Side-chain substitutions in a minibinder designed against GcvH

The target is the glycine cleavage system protein GcvH from Christensenella: MNAPENLRYTQTHEWIAFTQDGKAKIGITDYAQQVLGDVVYVSLPHSGEEYKKGDIFADVESVKTEAEIYMPMDGKILTANMALVEQPQRVNEDAYGSWLVEVRGLKDEGLLGAAEYEKFVEALSTNG

The starting design is a 64-residue minibinder: NFLRQLPVPEYAAIEDPTKDFLRDAIKEAEENGLTEAAERIKAIFEEVRKEFVDYLLEKRAAAQ

This is the structural model for those sequences.
């Protein structure tokens, strides 16, 4: 596992990239895309929609299953990455470059760093 | 199949609420102890999902 050190993570396998002006991008981790397999569709929210922590804000459809994607904390959707709707396999090809949404309102609090996330993922295999 | 004639966004706009309906039906059947009905509805859900996946794979292949 090579989780980027500059990102933050959740136990439901979302990554968060905090950018400028109170904005952040959210996607799914490389581990998540490996578990899902071949991604064939992403269902993304509309700009302006507001979500609470734990709400499902997106869905990812793969050949094997469907995954619901959870909002890591209260936030407002600024932009959905419509390029992923056109080429959903980009999630498999480059998980950390394939942001789903850009949001406002997220804070770098209560999130996992890369090392903590990698330990969490390793523990899933051991407790298996 | 009528749905396979639709562009992806329009098929998805039908498929998403159909899956939501089926999930709600599964939950209601389970809450009422209707185990066999719940299993049949789960099978229908999986068929709906697989049809959408097959359609998406066909659209991806045609776009190359």
């Amino acid at each position: 596992m090579n989780a980027p050190e500059n990102l933050r993570y959740t136990q439901t396998h979302e990554w968060i990239a905090f950018t400028q002006d109170g904005k952040a991008k959210i996607g799914i981790t490389d581990y998540a895309q490996q578990v899902l397999g071949d991604v064939v569709y992403v269902s993304l929210p509309h700009s302006g929609e507001e979500y609470k922590k734990g709400d499902i804000f997106a869905d990812v459809e793969s050949v094997k299953t469907e995954a619901e994607i959870y909002m890591p904390m209260d936030g407002k959707i600024l932009t959905a990455n419509m390029a992923l709707v056109e080429q959903p396999q980009r999630v498999n090809e480059d998980a950390y470059g394939s942001w789903l949404v850009e949001v406002r309102g997220l804070k770098d609090e209560g999130l996992l760093g890369a090392a903590e996330y990698e330990k969490f993922v390793e523990a899933l295999s051991t407790n298996g | 199949n009528f749905l396979r004639q639709l562009p992806v966004p329009e098929y998805a706009a039908i498929e998403d609420p159909t899956k939501d309906f089926l999930r709600d039906a599964i939950k209601e059947a389970e809450e009422n102890g209707l185990t066999e009905a719940a299993e049949r509805i789960k099978a229908i859900f999986e068929e709906v999902r697989k049809e959408f996946v097959d359609y998406l794979l066909e659209k991806r292949a045609a776009a190359q």

The site on the target consists mostly of strands, with some adjoining loops. Val40, Tyr41 and Val63 offer nonpolar surface, while Asp38, Asp59, Glu61, Glu66 and Glu68 supply negative charge. The binder meets this site with two helices, the first carrying Ala12, Glu15, Lys19 and Arg23, and the second Arg49, Phe52, Val53, Leu56, Leu57 and Arg60.

All structures and outcomes here come from computation, and none has been measured by experiment. Each candidate is made by substitution in the best binder so far, the incumbent, and is compared with it.

1. All told, the R49K and L56K variant is predicted to bind the target far more weakly, and it has no reliable pose. In the incumbent, Arg49 of helix 2 forms a salt bridge with target Glu61 and hydrogen bonds to the target backbone from Ser62 to Lys64. Lysine keeps the charge but lacks arginine's broad array of hydrogen-bond donors. The other lysine puts a charge where binder Leu56 rests on target Val40 and Tyr41. Either could be responsible, and the starting design stays.

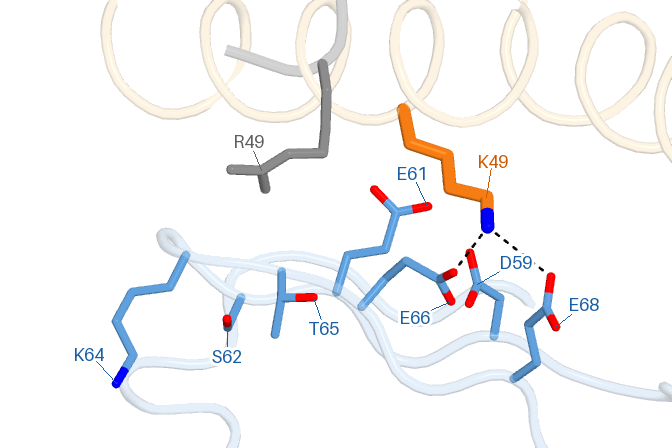
R49K is shown near target Glu61, Ser62, Lys64 and Thr65, with the old side chain gray, the new one orange and the target's residues blue. Each close-up shows one of several predicted models, with close polar atoms joined by dashes; a bond that most other predictions lack is treated as absent in the text.

2. The predicted binding verdict for K19R, D24P and F45K together: worsened. The candidate cannot be placed with confidence and is dropped. Before the change, binder Lys19 pairs with target Glu61 and Glu66, Phe45 only grazes target Glu66, and Asp24 has no lasting contact. Proline lacks a backbone NH and may disrupt helix 1, which makes D24P a suspect, though its effect is not isolated.

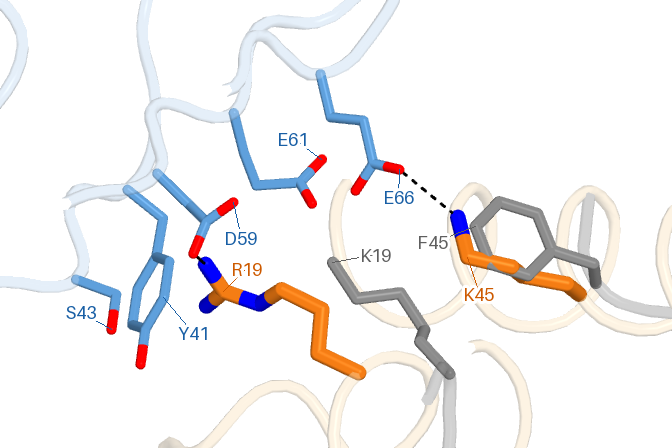
K19R and F45K are shown with target Asp59, Glu61 and Glu66.

3. With D16G and K19R, the binder is expected to bind more tightly. Its Arg19 keeps the lysine's salt bridges to target Glu61 and Glu66, and neither aspartate nor glycine at 16 holds a contact. Elsewhere, binder Glu15 no longer sits close to the like-charged target Glu61. Less repulsion at an acidic surface may explain the gain, although neither substitution can claim it alone. This candidate becomes the incumbent.

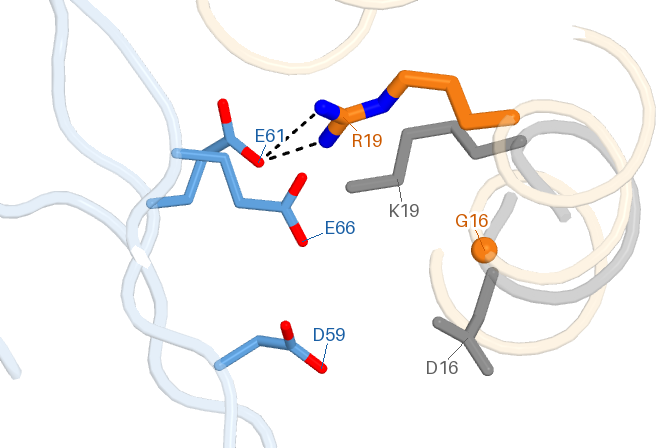
K19R and D16G are shown with target Asp59, Glu61 and Glu66.

4. For R49D, V53N and R60T, the model expects binding to fall sharply, and it finds no convincing pose. Aspartate brings a negative charge to where binder Arg49 pairs with target Glu61. Asparagine makes position 53 polar where valine lies against target Glu61 and Val63, and threonine cannot replace Arg60's salt bridge to target Asp38. All three plausibly hurt helix 2's grip, and none is kept.

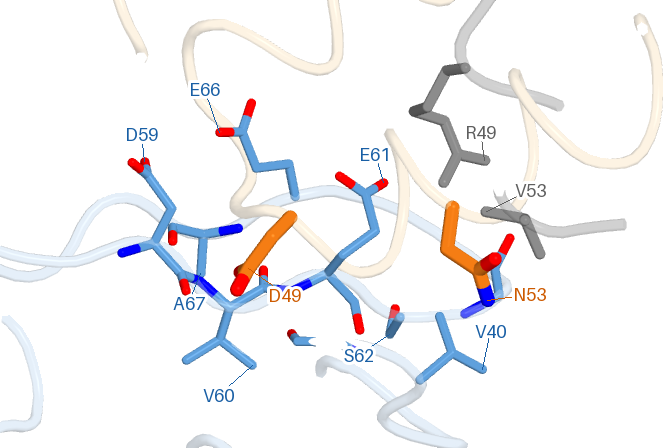
R49D and V53N, laid onto the incumbent's pose, are shown with target Val40, Glu61, Ser62 and Val63.

5. If the binder receives E15Y, G16D and E51D, it is predicted to bind much more strongly. Positions 15 and 16 of helix 1, both idle in the incumbent, now engage. Tyr15 lies against target Tyr41 and Glu61 and hydrogen bonds to the latter, a suitable role for an uncharged ring with a hydroxyl. The restored Asp16 hydrogen bonds to target Tyr41 and Ser43, while binder Arg19 trades target Glu61 for Asp59 and Ser43. Position 51 touches the target neither before nor after. The new helix 1 contacts are the likely source of the gain, and all three substitutions enter the incumbent.

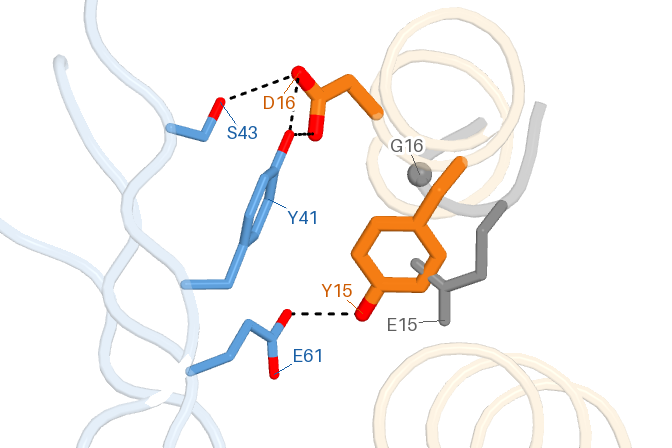
E15Y and G16D are shown with target Tyr41, Ser43 and Glu61.

6. Introduced into this binder, R23G is a predicted setback for binding. Arg23 of helix 1 leans on target Ile56 and forms salt bridges with Asp59, Glu66 and Glu68, all of which glycine gives up. Binder Arg19 settles against target Glu66, evidently without making up the loss. A long, positive side chain appears to suit this acidic cluster, and glycine may also loosen the helix. Arg23 stays.

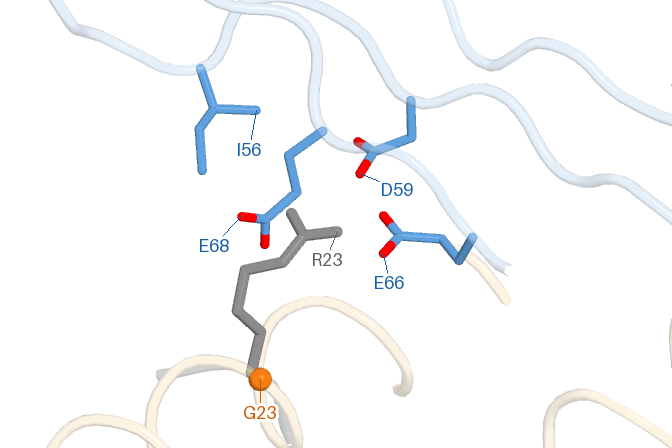
R23G is shown with target Ile56, Asp59, Glu66 and Glu68.

7. All told, the D16F and R19K variant is modelled to bind about as well as the incumbent. Binder Phe16 replaces aspartate's hydrogen bonds with packing across target Tyr41, Ser43, Asp59 and Glu61. Binder Lys19 loses the hydrogen bond to target Ser43 but pairs with Asp59, Glu61 and Glu66, and Tyr15 comes away from target Tyr41. Gains and losses seem to balance, so the incumbent is unchanged.

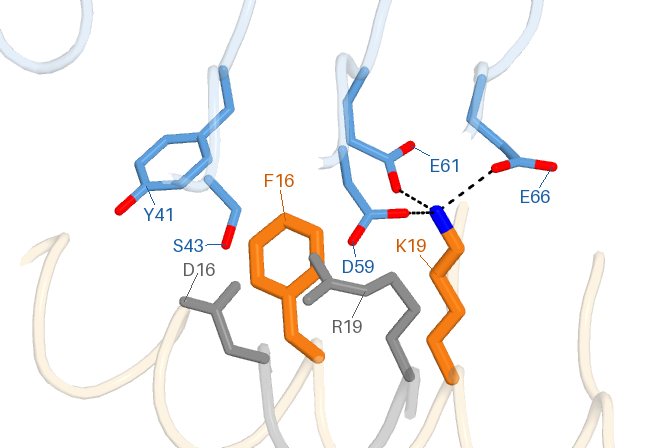
R19K and D16F are shown with target Tyr41, Ser43, Asp59, Glu61 and Glu66.

8. The predicted binding verdict for R19L, R49W and R60Y: greatly worsened. No dependable pose emerges. The three binder arginines pair with target Asp59, Glu61 and Asp38, respectively, and their uncharged replacements cannot form salt bridges. Tryptophan is also a poor mimic of Arg49's hydrogen bonding to the target loop. Nonpolar bulk seems no substitute for charge at this set of positions, and the candidate is discarded.

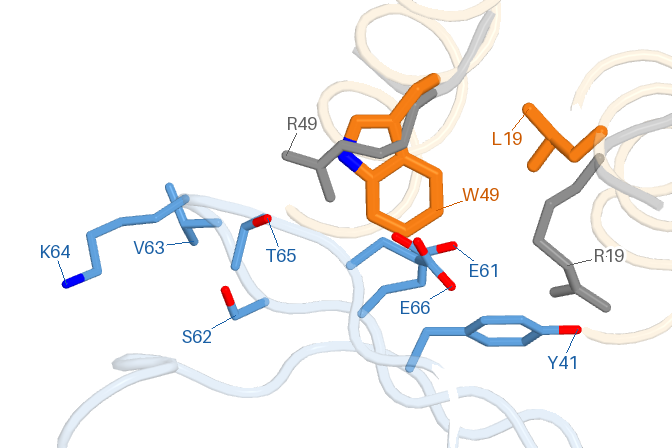
R49W and R19L, laid onto the incumbent's pose, are shown with target Tyr41, Glu61, the Ser62 to Thr65 stretch and Glu66.

9. With D16E, the binder is expected to bind about as tightly. The longer glutamate makes the same hydrogen bonds to target Tyr41 and Ser43, and now also rests on Ser43. Binder Arg19 gains a salt bridge to target Glu61, while Tyr15 loses its packing on target Tyr41. Position 16 appears to accept either length of acid, and the incumbent keeps Asp16.

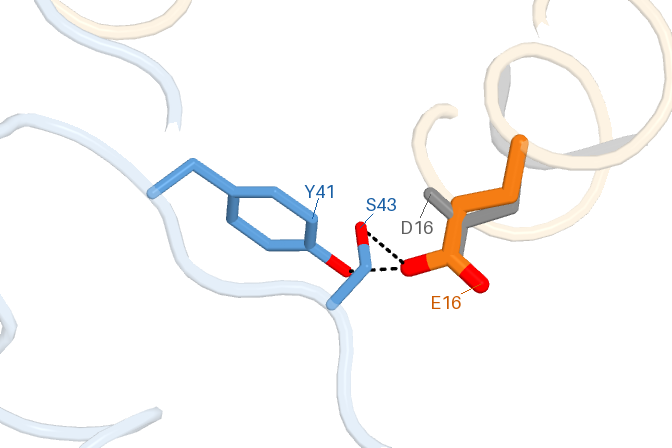
D16E is shown with target Tyr41 and Ser43.

10. For P17A, D20E and E28F, the model expects binding to hold. Binder positions 17 and 28 have no persistent target contact with either side chain. At 20, glutamate remains near the like-charged target Asp59, just as aspartate does. The interface is essentially the same, and none of the substitutions is adopted.

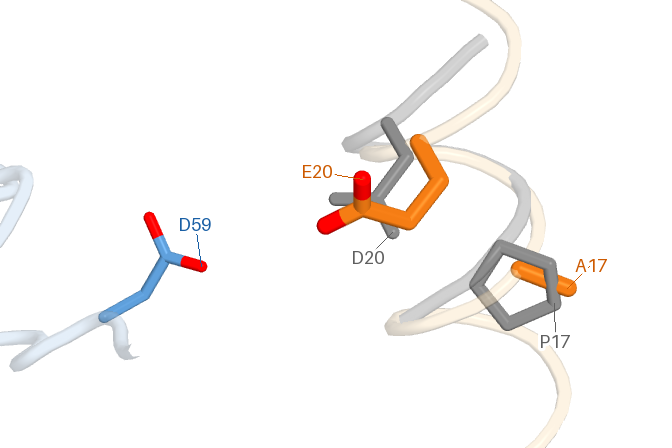
D20E and P17A are shown with target Asp59.

11. If the binder is given L57F, it is predicted to bind far less strongly. Leu57 of helix 2 sits against target Val63, whereas phenylalanine finds no stable contact. The effects spread: binder Arg49 loses its hydrogen bond to the target's Val63 backbone, and binder Arg60 gives up target Asp38 and rests on Val40. The rigid ring probably fits poorly and disturbs how the helix sits, so being hydrophobic is not enough here. Leu57 is retained.

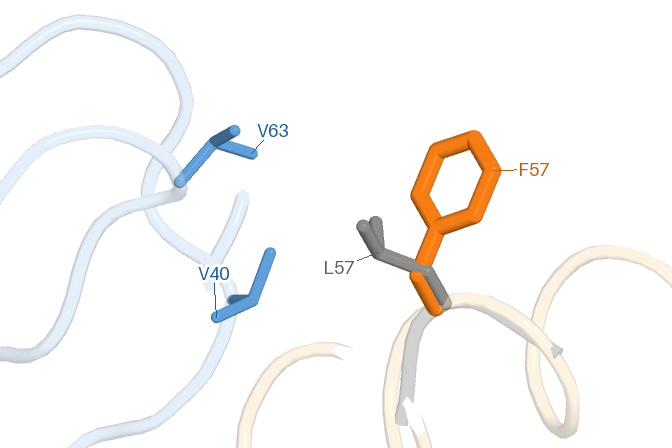
L57F is shown with target Val40 and Val63.

12. Introduced on its own, L56A is a computed setback for binding. Binder Leu56 spans target Val40 and Tyr41, but alanine reaches only Val40. The shorter side chain presumably leaves part of this nonpolar patch uncovered, and the incumbent keeps its leucine.

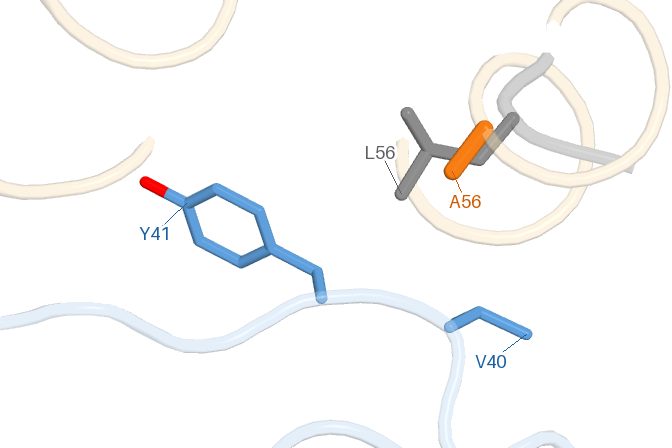
L56A is shown with target Val40 and Tyr41.

13. All told, the F45K variant is predicted to bind the target more strongly. Phe45 of helix 2 has no regular contact in the incumbent, whereas lysine forms a salt bridge with target Glu66. That pairing apparently outweighs the loss of binder Arg49's hydrogen bond to the target's Thr65 backbone, and Lys45 joins the incumbent. Since F45K and K19R have now both appeared in improved designs, D24P looks the likeliest cause of candidate 2's decline.

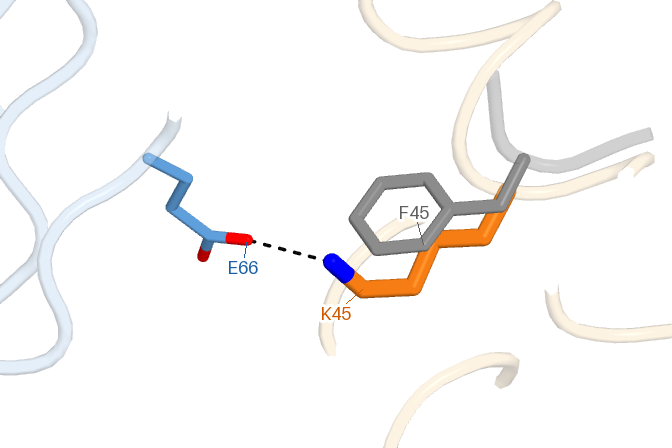
F45K is shown with target Glu66.

14. The predicted binding verdict for Y15E, L56M and R60P: much worsened, with the pose left uncertain. Glutamate removes binder Tyr15's ring from target Tyr41 and returns an acid to the neighbourhood of Glu61. Proline removes Arg60's salt bridge to target Asp38 and may distort helix 2. Methionine in place of Leu56, over target Val40 and Tyr41, is chemically the mildest change, but its share is unknown. The incumbent stands.

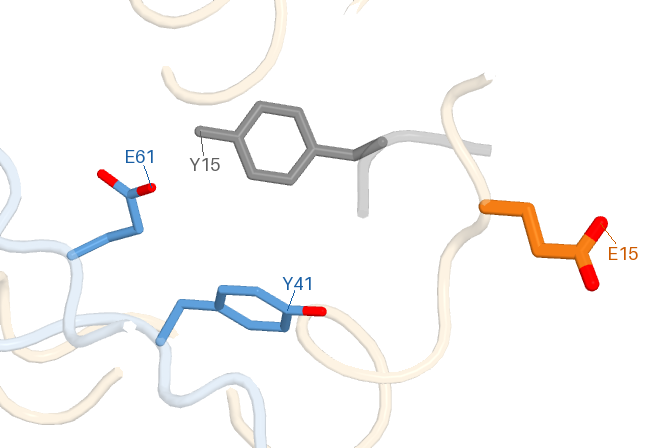
Y15E, laid onto the incumbent's pose, is shown with target Tyr41 and Glu61.

15. With D20E and R60W, the binder is expected to bind less tightly. Binder position 20 again keeps a negative charge near target Asp59. Trp60 forfeits arginine's salt bridge to target Asp38 and merely brushes target Gln89. D20E was part of the neutral candidate 10, so the lost charge pair is the more probable cause. Neither substitution is carried forward.

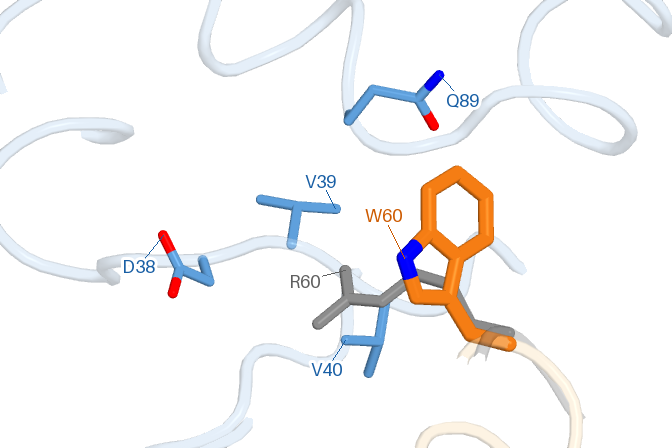
R60W is shown with target Asp38, Val39, Val40 and Gln89.

16. For R49Q and L56Y, the model expects binding to fall steeply. Binder Gln49 still hydrogen bonds to target Glu61 and the Ser62 backbone, but it lacks arginine's salt bridge, its packing on Glu61 and Thr65, and its bond to the Lys64 backbone. Binder Tyr56 covers target Val40 and Tyr41 as leucine does. Elsewhere, binder Arg60 loses target Asp38, while Arg19 gains Glu61. The contacts point mainly to position 49, though the bulkier tyrosine may contribute, and the candidate is set aside.

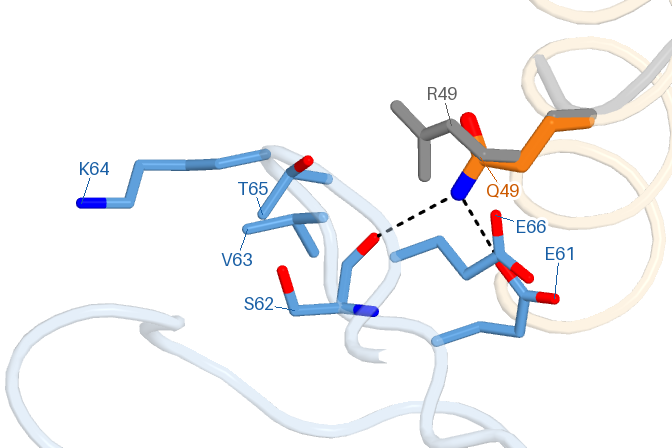
R49Q is shown with target Glu61, Ser62, Val63, Lys64 and Thr65.

The best design overall is candidate 13: NFLRQLPVPEYAAIYDPTRDFLRDAIKEAEENGLTEAAERIKAIKEEVRKDFVDYLLEKRAAAQ

It differs from the start by E15Y, K19R, F45K and E51D. It is predicted to bind far better, and its modelled interface is confident.

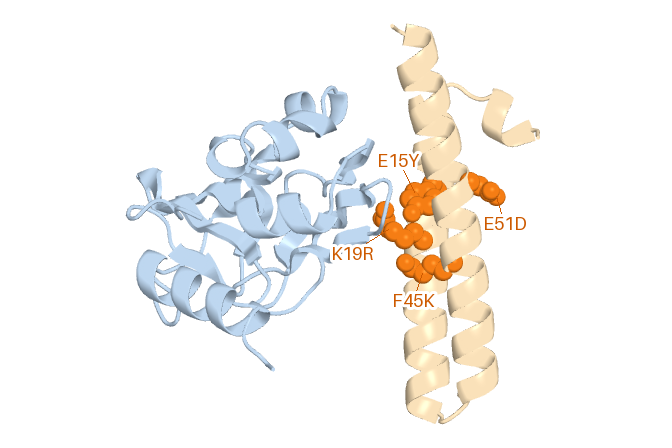
The whole final complex is shown with the target pale blue, the binder pale orange and the side chains that differ from the start as orange spheres.

The predictions favor a binder that meets this target's acids with long, positive side chains. Arg23 serves the target's Asp59, Glu66 and Glu68 cluster, Lys45 adds a bridge to Glu66, and Arg60 pairs with Asp38. Binder position 19 appears to accept arginine or lysine. Arg49 combines charge with hydrogen bonds to the target backbone, and every candidate replacing it fares far worse, although each carries other substitutions too.

Around target Val40, Tyr41 and Val63, the predictions favor well-fitted nonpolar side chains: leucine at binder positions 56 and 57, alongside Ala12, Phe52 and Val53, which are never varied alone. Tyr15 suits the surface formed by target Tyr41 and Glu61, and position 16 can hydrogen bond to target Tyr41 and Ser43 with either acid. The models argue against shrinking binder Leu56 to alanine, putting phenylalanine at 57 and stripping away the interface arginines' charge. On less direct evidence, they also disfavor acids facing target Glu61 and new prolines within the helices.